# Reading a minibinder's interface with a Spirosoma DUF4160 protein

Target, a DUF4160 domain-containing protein from Spirosoma: MPTVFTQAGLRFFFVMFDLLNEPFHIHVGDGGRKLCKYWIFADGVVQLADNQGFKQRELNNIEKTLAEQMPYIQETYGAYCTKNNIAVNYKIRRVA

Starting binder, 73 residues: SSKENREQFERMYEEIKEVLRKVEKSGGGSPKLLKQMRLFREDMEQILKEDDDIPEEMVDLFEKALEKLIRQL

A model of the two together, with the target as the first chain:
Amino acid sequence: MPTVFTQAGLRFFFVMFDLLNEPFHIHVGDGGRKLCKYWIFADGVVQLADNQGFKQRELNNIEKTLAEQMPYIQETYGAYCTKNNIAVNYKIRRVA
Amino acid sequence: SSKENREQFERMYEEIKEVLRKVEKSGGGSPKLLKQMRLFREDMEQILKEDDDIPEEMVDLFEKALEKLIRQL
């Protein structure tokens, strides 16, 4: 399922095609030209991966929403990984 | 427009279906690439079923992904 949920005019989604080759991430779009991408760590912390058009205040609100919905986001990801026989692959912090 | 976005998405969907059919028939493509193409098709099927309005960012995302998949063939 590509759309996980919508809130405040924003679509929060991931696609299993992307997640076969990359650590878990979620896209956030406004239905137009604004689109961002967040890496998701196993502990539920997020890290901005890319941003097209969102202002910092908007990103701060998105991060708040991601934190609030993280249990659902991770549950949905786990269910899709199981359905598609894909190992769960959270983003891992780089060791310096 | 929303109508143009859906029409473009449908064209890409028909394209991935045809490409996948040819690759499966010829026995080409690695198992990982085939699984990636099947997931791509399945994600598109779900979007077309669930949404009447397909946003521009989703069209752009899938266009870039389709180009990348085709280059691997």

The binder's helices 2 and 3 cover a target surface that includes F13, V15, F17 and L20, bordered by charged residues and a glycine-rich loop. All structures and outcomes here are computed predictions for that interface, not measurements. Each candidate mutates the reference, the best binder so far.

## Helix 2 and its surroundings

Q: With E to S at position 42 and L to M at 69, is binding tighter, looser or the same?

A: Tighter, by prediction, so this becomes the reference. E42 only grazes target N84, and S42, L69 and M69 make no steady contact, leaving the gain unexplained.

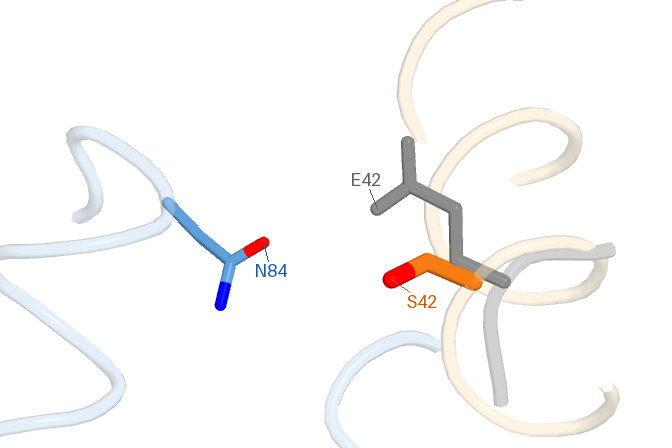
E to S at 42 near target N84, with the old side chain gray, the new orange and the target blue. Dashes in these pictures mark polar contacts in a single prediction; the text follows the consensus of the predictions, so the two can differ.

Q: Do L to Q at position 39, F to L at 40 and F to L at 62 damage the interface?

A: Yes, predicted binding suffers greatly, and no reliable complex emerges. All three original residues touch target F17, so the mutations may weaken a shared hydrophobic cluster.

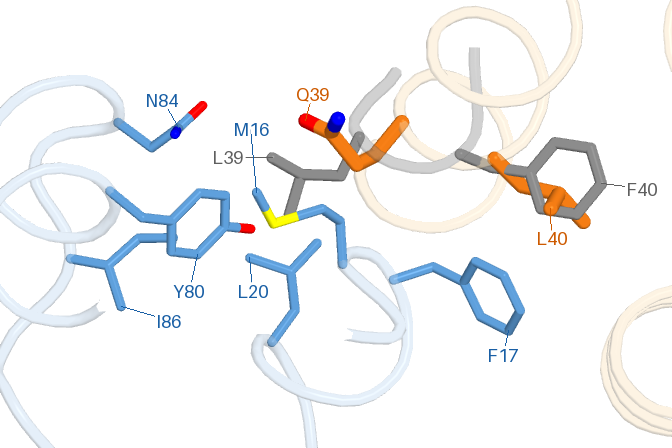
L to Q at 39 and F to L at 40, with target M16, F17, L20 and N84.

Q: Which way do K to R at position 32, F to A at 40 and D to E at 43 shift affinity?

A: Upward, as modelled, and all three are kept. R32 adds a hydrogen bond to target L20's backbone. The small A40 still touches target F17, and E43 retains hydrogen bonds to the target's M16 and F17 backbone. No single mutation can take the credit.

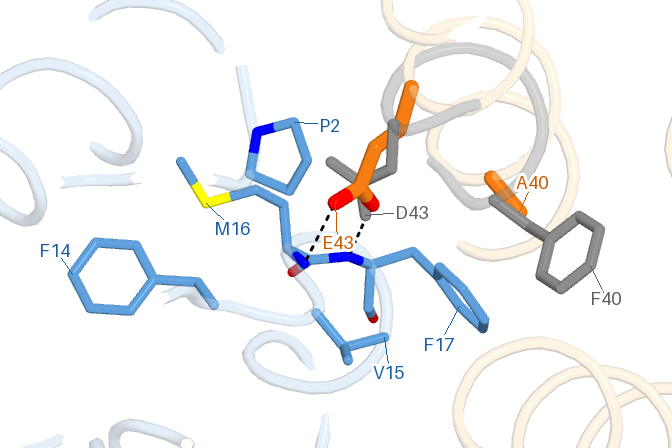
D to E at 43 and F to A at 40, with target V15, M16 and F17.

## The target's glycine loop and central face

Q: Do L to V at position 39 and E to D at 57 raise, lower or preserve binding?

A: They lower predicted binding sharply. V39 trades target N84 for F17 and L20. D57 gains a salt bridge to target R11 but leaves F13, while binder K35 loses its hydrogen bonds. Shorter side chains may shift how the binder sits.

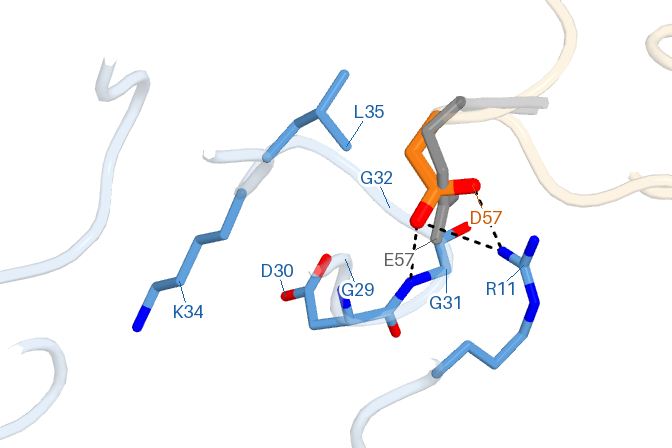
E to D at 57, with target R11, D30 and G31.

Q: Does S to E at position 42 make a weaker or stronger partner?

A: Stronger in the model, and it becomes the reference. The restored E42 merely brushes target N84, though binder A65 gains contact with target D18. Glutamate may help by favoring a helix. This hints that M69 drove the first gain, although the background has changed.

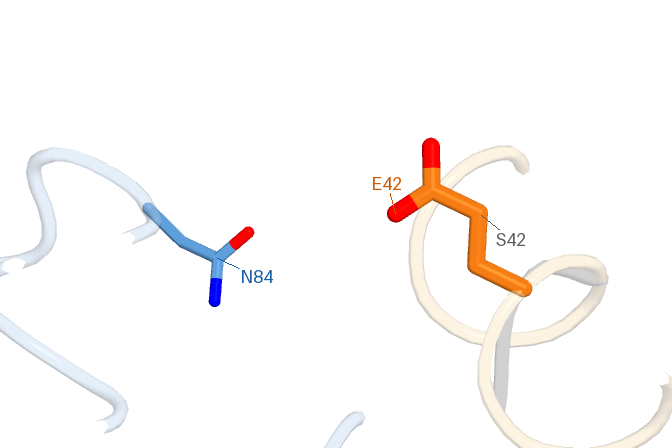
S to E at 42, beside target N84.

Q: Are L to E at position 39, L to I at 61 and L to M at 66 affinity-enhancing or affinity-reducing?

A: They are expected to be strongly reducing, with no dependable binding pose. In the reference, L39 meets target N84, L61 meets F13, H27 and L35, and L66 meets F17. Adding charge and reshaping these packing residues could each contribute.

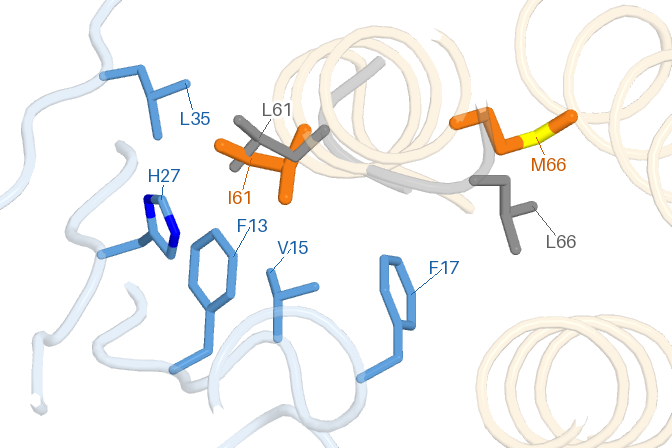
L to I at 61 and L to M at 66, with target F13, F17, H27 and L35.

Q: What is the verdict on Q to S at position 36 with E to N at 57?

A: Much looser predicted binding. S36 keeps its hydrogen bonds but stops packing against target F17 and L20. N57 bonds to the target's G32 and K34 backbone, abandoning F13 and L35. The longer originals probably supply useful nonpolar contact.

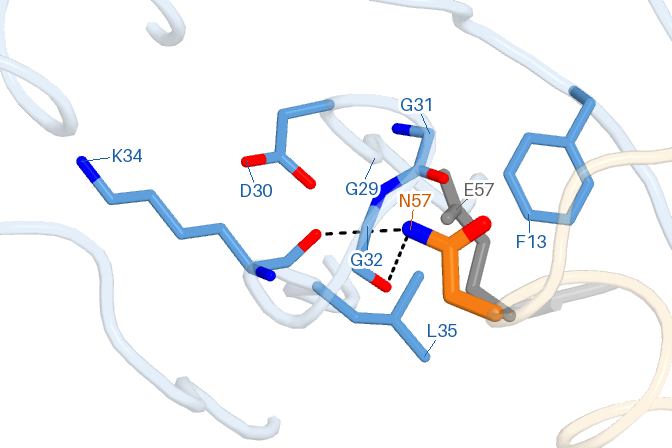
E to N at 57, with target F13, G32, K34 and L35.

## Around the target's phenylalanines

Q: Do K to R at position 35, E to I at 43 and L to E at 61 harm the interface?

A: Yes, binding likely suffers badly. R35 loses the bond to target N85, and I43 cannot hydrogen-bond to the target's M16 and F17 backbone. E61 keeps leucine's neighbors, but a charge against target F13 and L35 is probably costly.

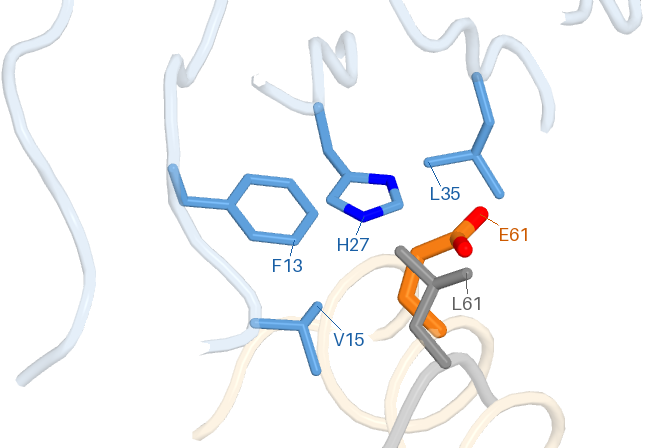
L to E at 61, with target F13, H27 and L35.

Q: Where do M to D at position 58 and F to N at 62 move affinity?

A: Far downward, by prediction. D58 forms a salt bridge with target R11 but gives up P2 and F13, while N62 loses target V15. The new charge pair apparently cannot replace the hydrophobic packing.

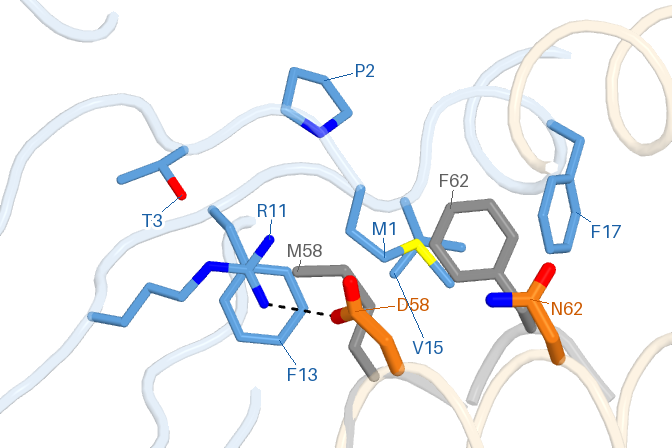
M to D at 58 and F to N at 62, with target P2, R11, F13 and V15.

Q: Is binding raised, lowered or preserved by A to S at position 40, L to M at 61 and F to N at 62?

A: Greatly lowered in the prediction, which finds no trustworthy pose. Two residues touching target F17 turn polar, and the leucine against target F13 becomes more flexible. Any of these could loosen the fit.

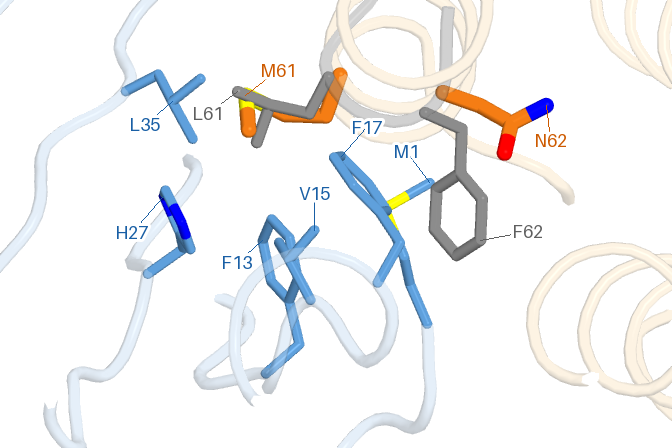
L to M at 61 and F to N at 62, with target F13, V15 and F17.

## The rim of the site

Q: With I to V at position 47 and K to R at 68, is the binder a weaker or stronger partner?

A: Stronger, the model suggests, and both carry forward. V47 still touches target P2, which binder E43 now reaches too. R68 keeps lysine's salt bridges to target D18 and E22. Arginine's broader charged group may suit that pair, but its effect is not isolated.

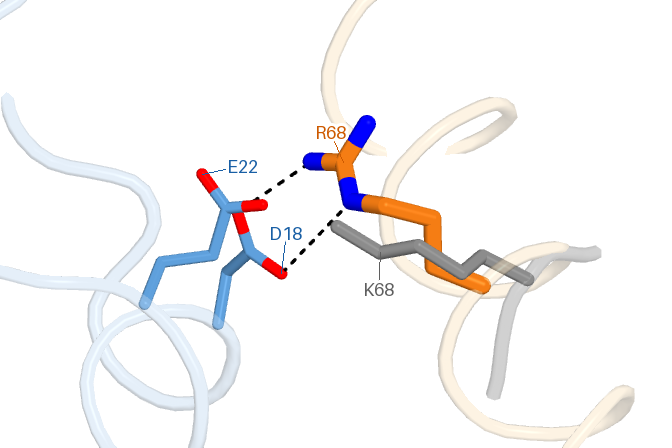
K to R at 68, with target D18 and E22.

Q: Should R to K at position 32 enhance or reduce affinity?

A: It is expected to do neither, so the reference keeps R32. Lysine loses the bond to target L20's backbone and only skims L20 and N21, suggesting that this bond matters little.

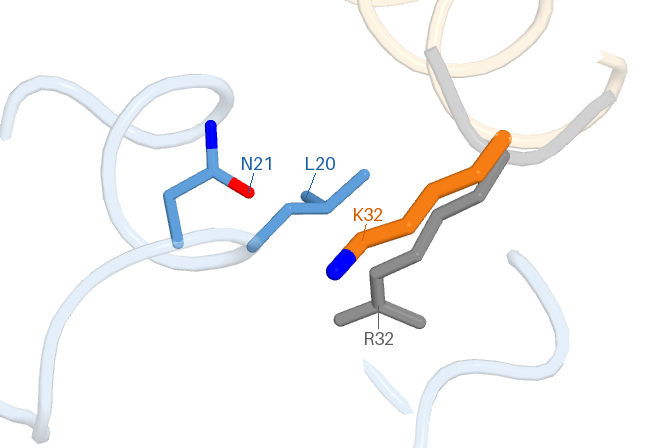
R to K at 32, with target L20 and N21.

Q: Do K to F at position 35, P to W at 55 and L to F at 66 tighten or loosen binding?

A: They loosen it, as computed. W55 spreads over the target's glycine loop, but F66 scarcely reaches target F17. F35 packs against target L20 and I86 in place of lysine's backbone bonds to N84 and N85. The added aromatic surface seems not to repay these losses.

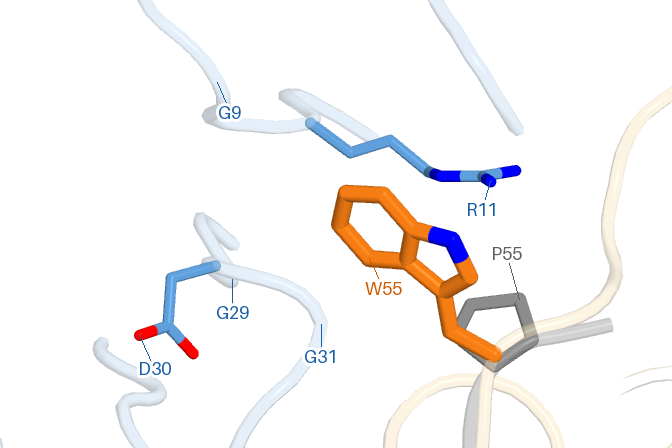
P to W at 55, with target R11, G29, D30 and G31.

## Helix 3 and its neighbors

Q: Is the interface damaged by K to D at position 35, E to H at 50 and L to F at 61?

A: Yes, severely in the model, with no credible pose. Aspartate cannot donate lysine's hydrogen bonds to the target backbone, and F61 may crowd target F13 and H27. The role of H50, replacing a contact with target M1, is unclear.

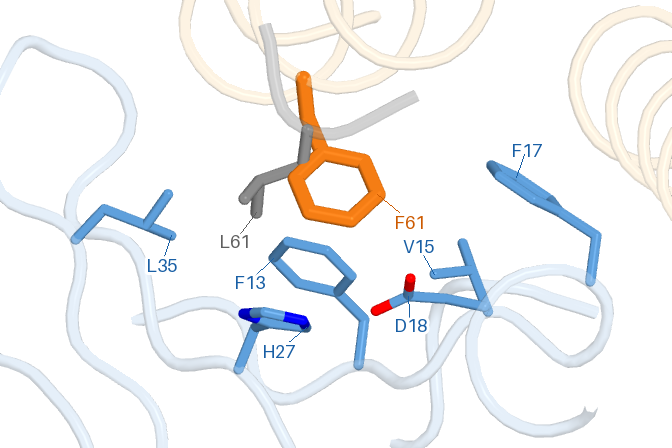
L to F at 61, with target F13, H27 and L35.

Q: In which direction does E to Y at position 57 shift affinity?

A: Steeply downward, by prediction. Y57 touches more of the target's glycine loop and removes a like charge near D30, yet binder E43 and F62 lose target P2, and P55 loses R11. The ring may nudge the binder out of place.

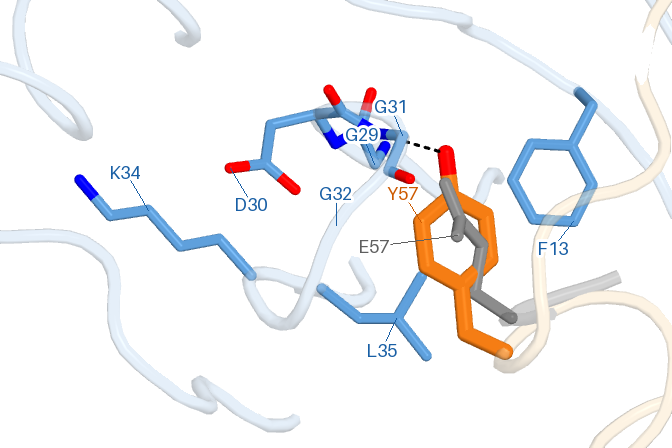
E to Y at 57, with target F13, G29, D30 and G31.

Q: Do F to L at position 62 and R to Y at 68 raise, lower or preserve binding?

A: They lower modelled binding greatly. L62 keeps target F17 but no longer reaches P2 or V15. Y68 forfeits both salt bridges and makes no lasting contact. Both losses plausibly contribute.

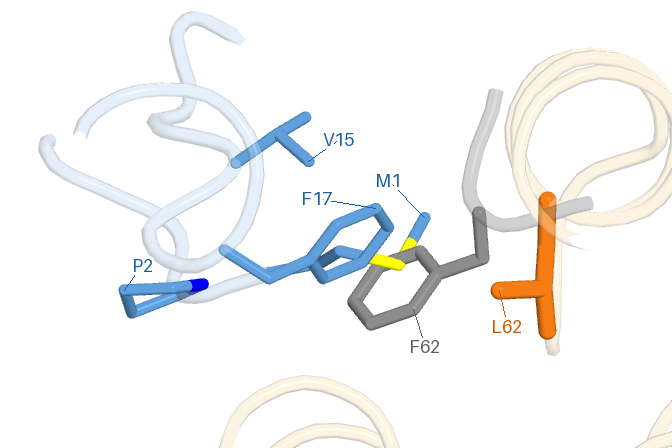
F to L at 62, with target P2, V15 and F17.

## What this target wants

The best design is the reference that gained V47 and R68: SSKENREQFERMYEEIKEVLRKVEKSGGGSPRLLKQMRLAREEMEQVLKEDDDIPEEMVDLFEKALERMIRQL

It also differs from the start by R32, A40, E43 and M69. It is predicted to bind far better, with a confidently modelled interface.

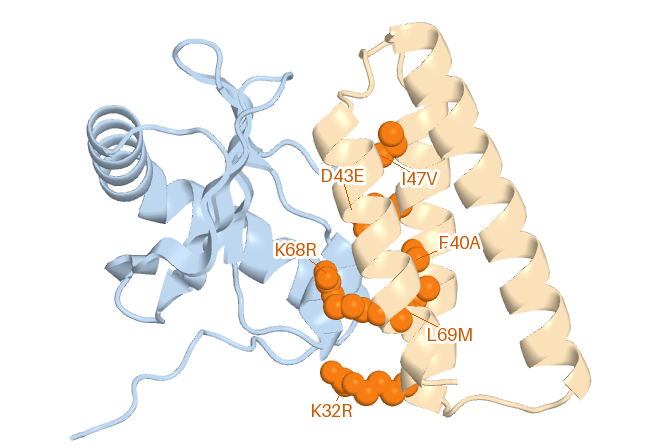
The final complex, with the target pale blue, the binder pale orange and changed side chains as orange spheres.

The predictions favor a hydrophobic center, with binder L39 against target L20 and N84, M58 and L61 against F13, and F62 spanning P2, V15 and F17. Binder A40, L66 and M69 also pack around target F17.

Around that center, they favor Q36, K35 and E43 for hydrogen bonds to the target backbone, R68 for the target's acidic pair, and glutamate at 57 by the glycine loop. Position 32 accepts arginine or lysine.

They disfavor polar replacements in the center, tyrosine at 57, and every candidate that alters 35, 39, 61 or 62. Most mutations come in groups, so these are firmer as patterns than as rules for single residues.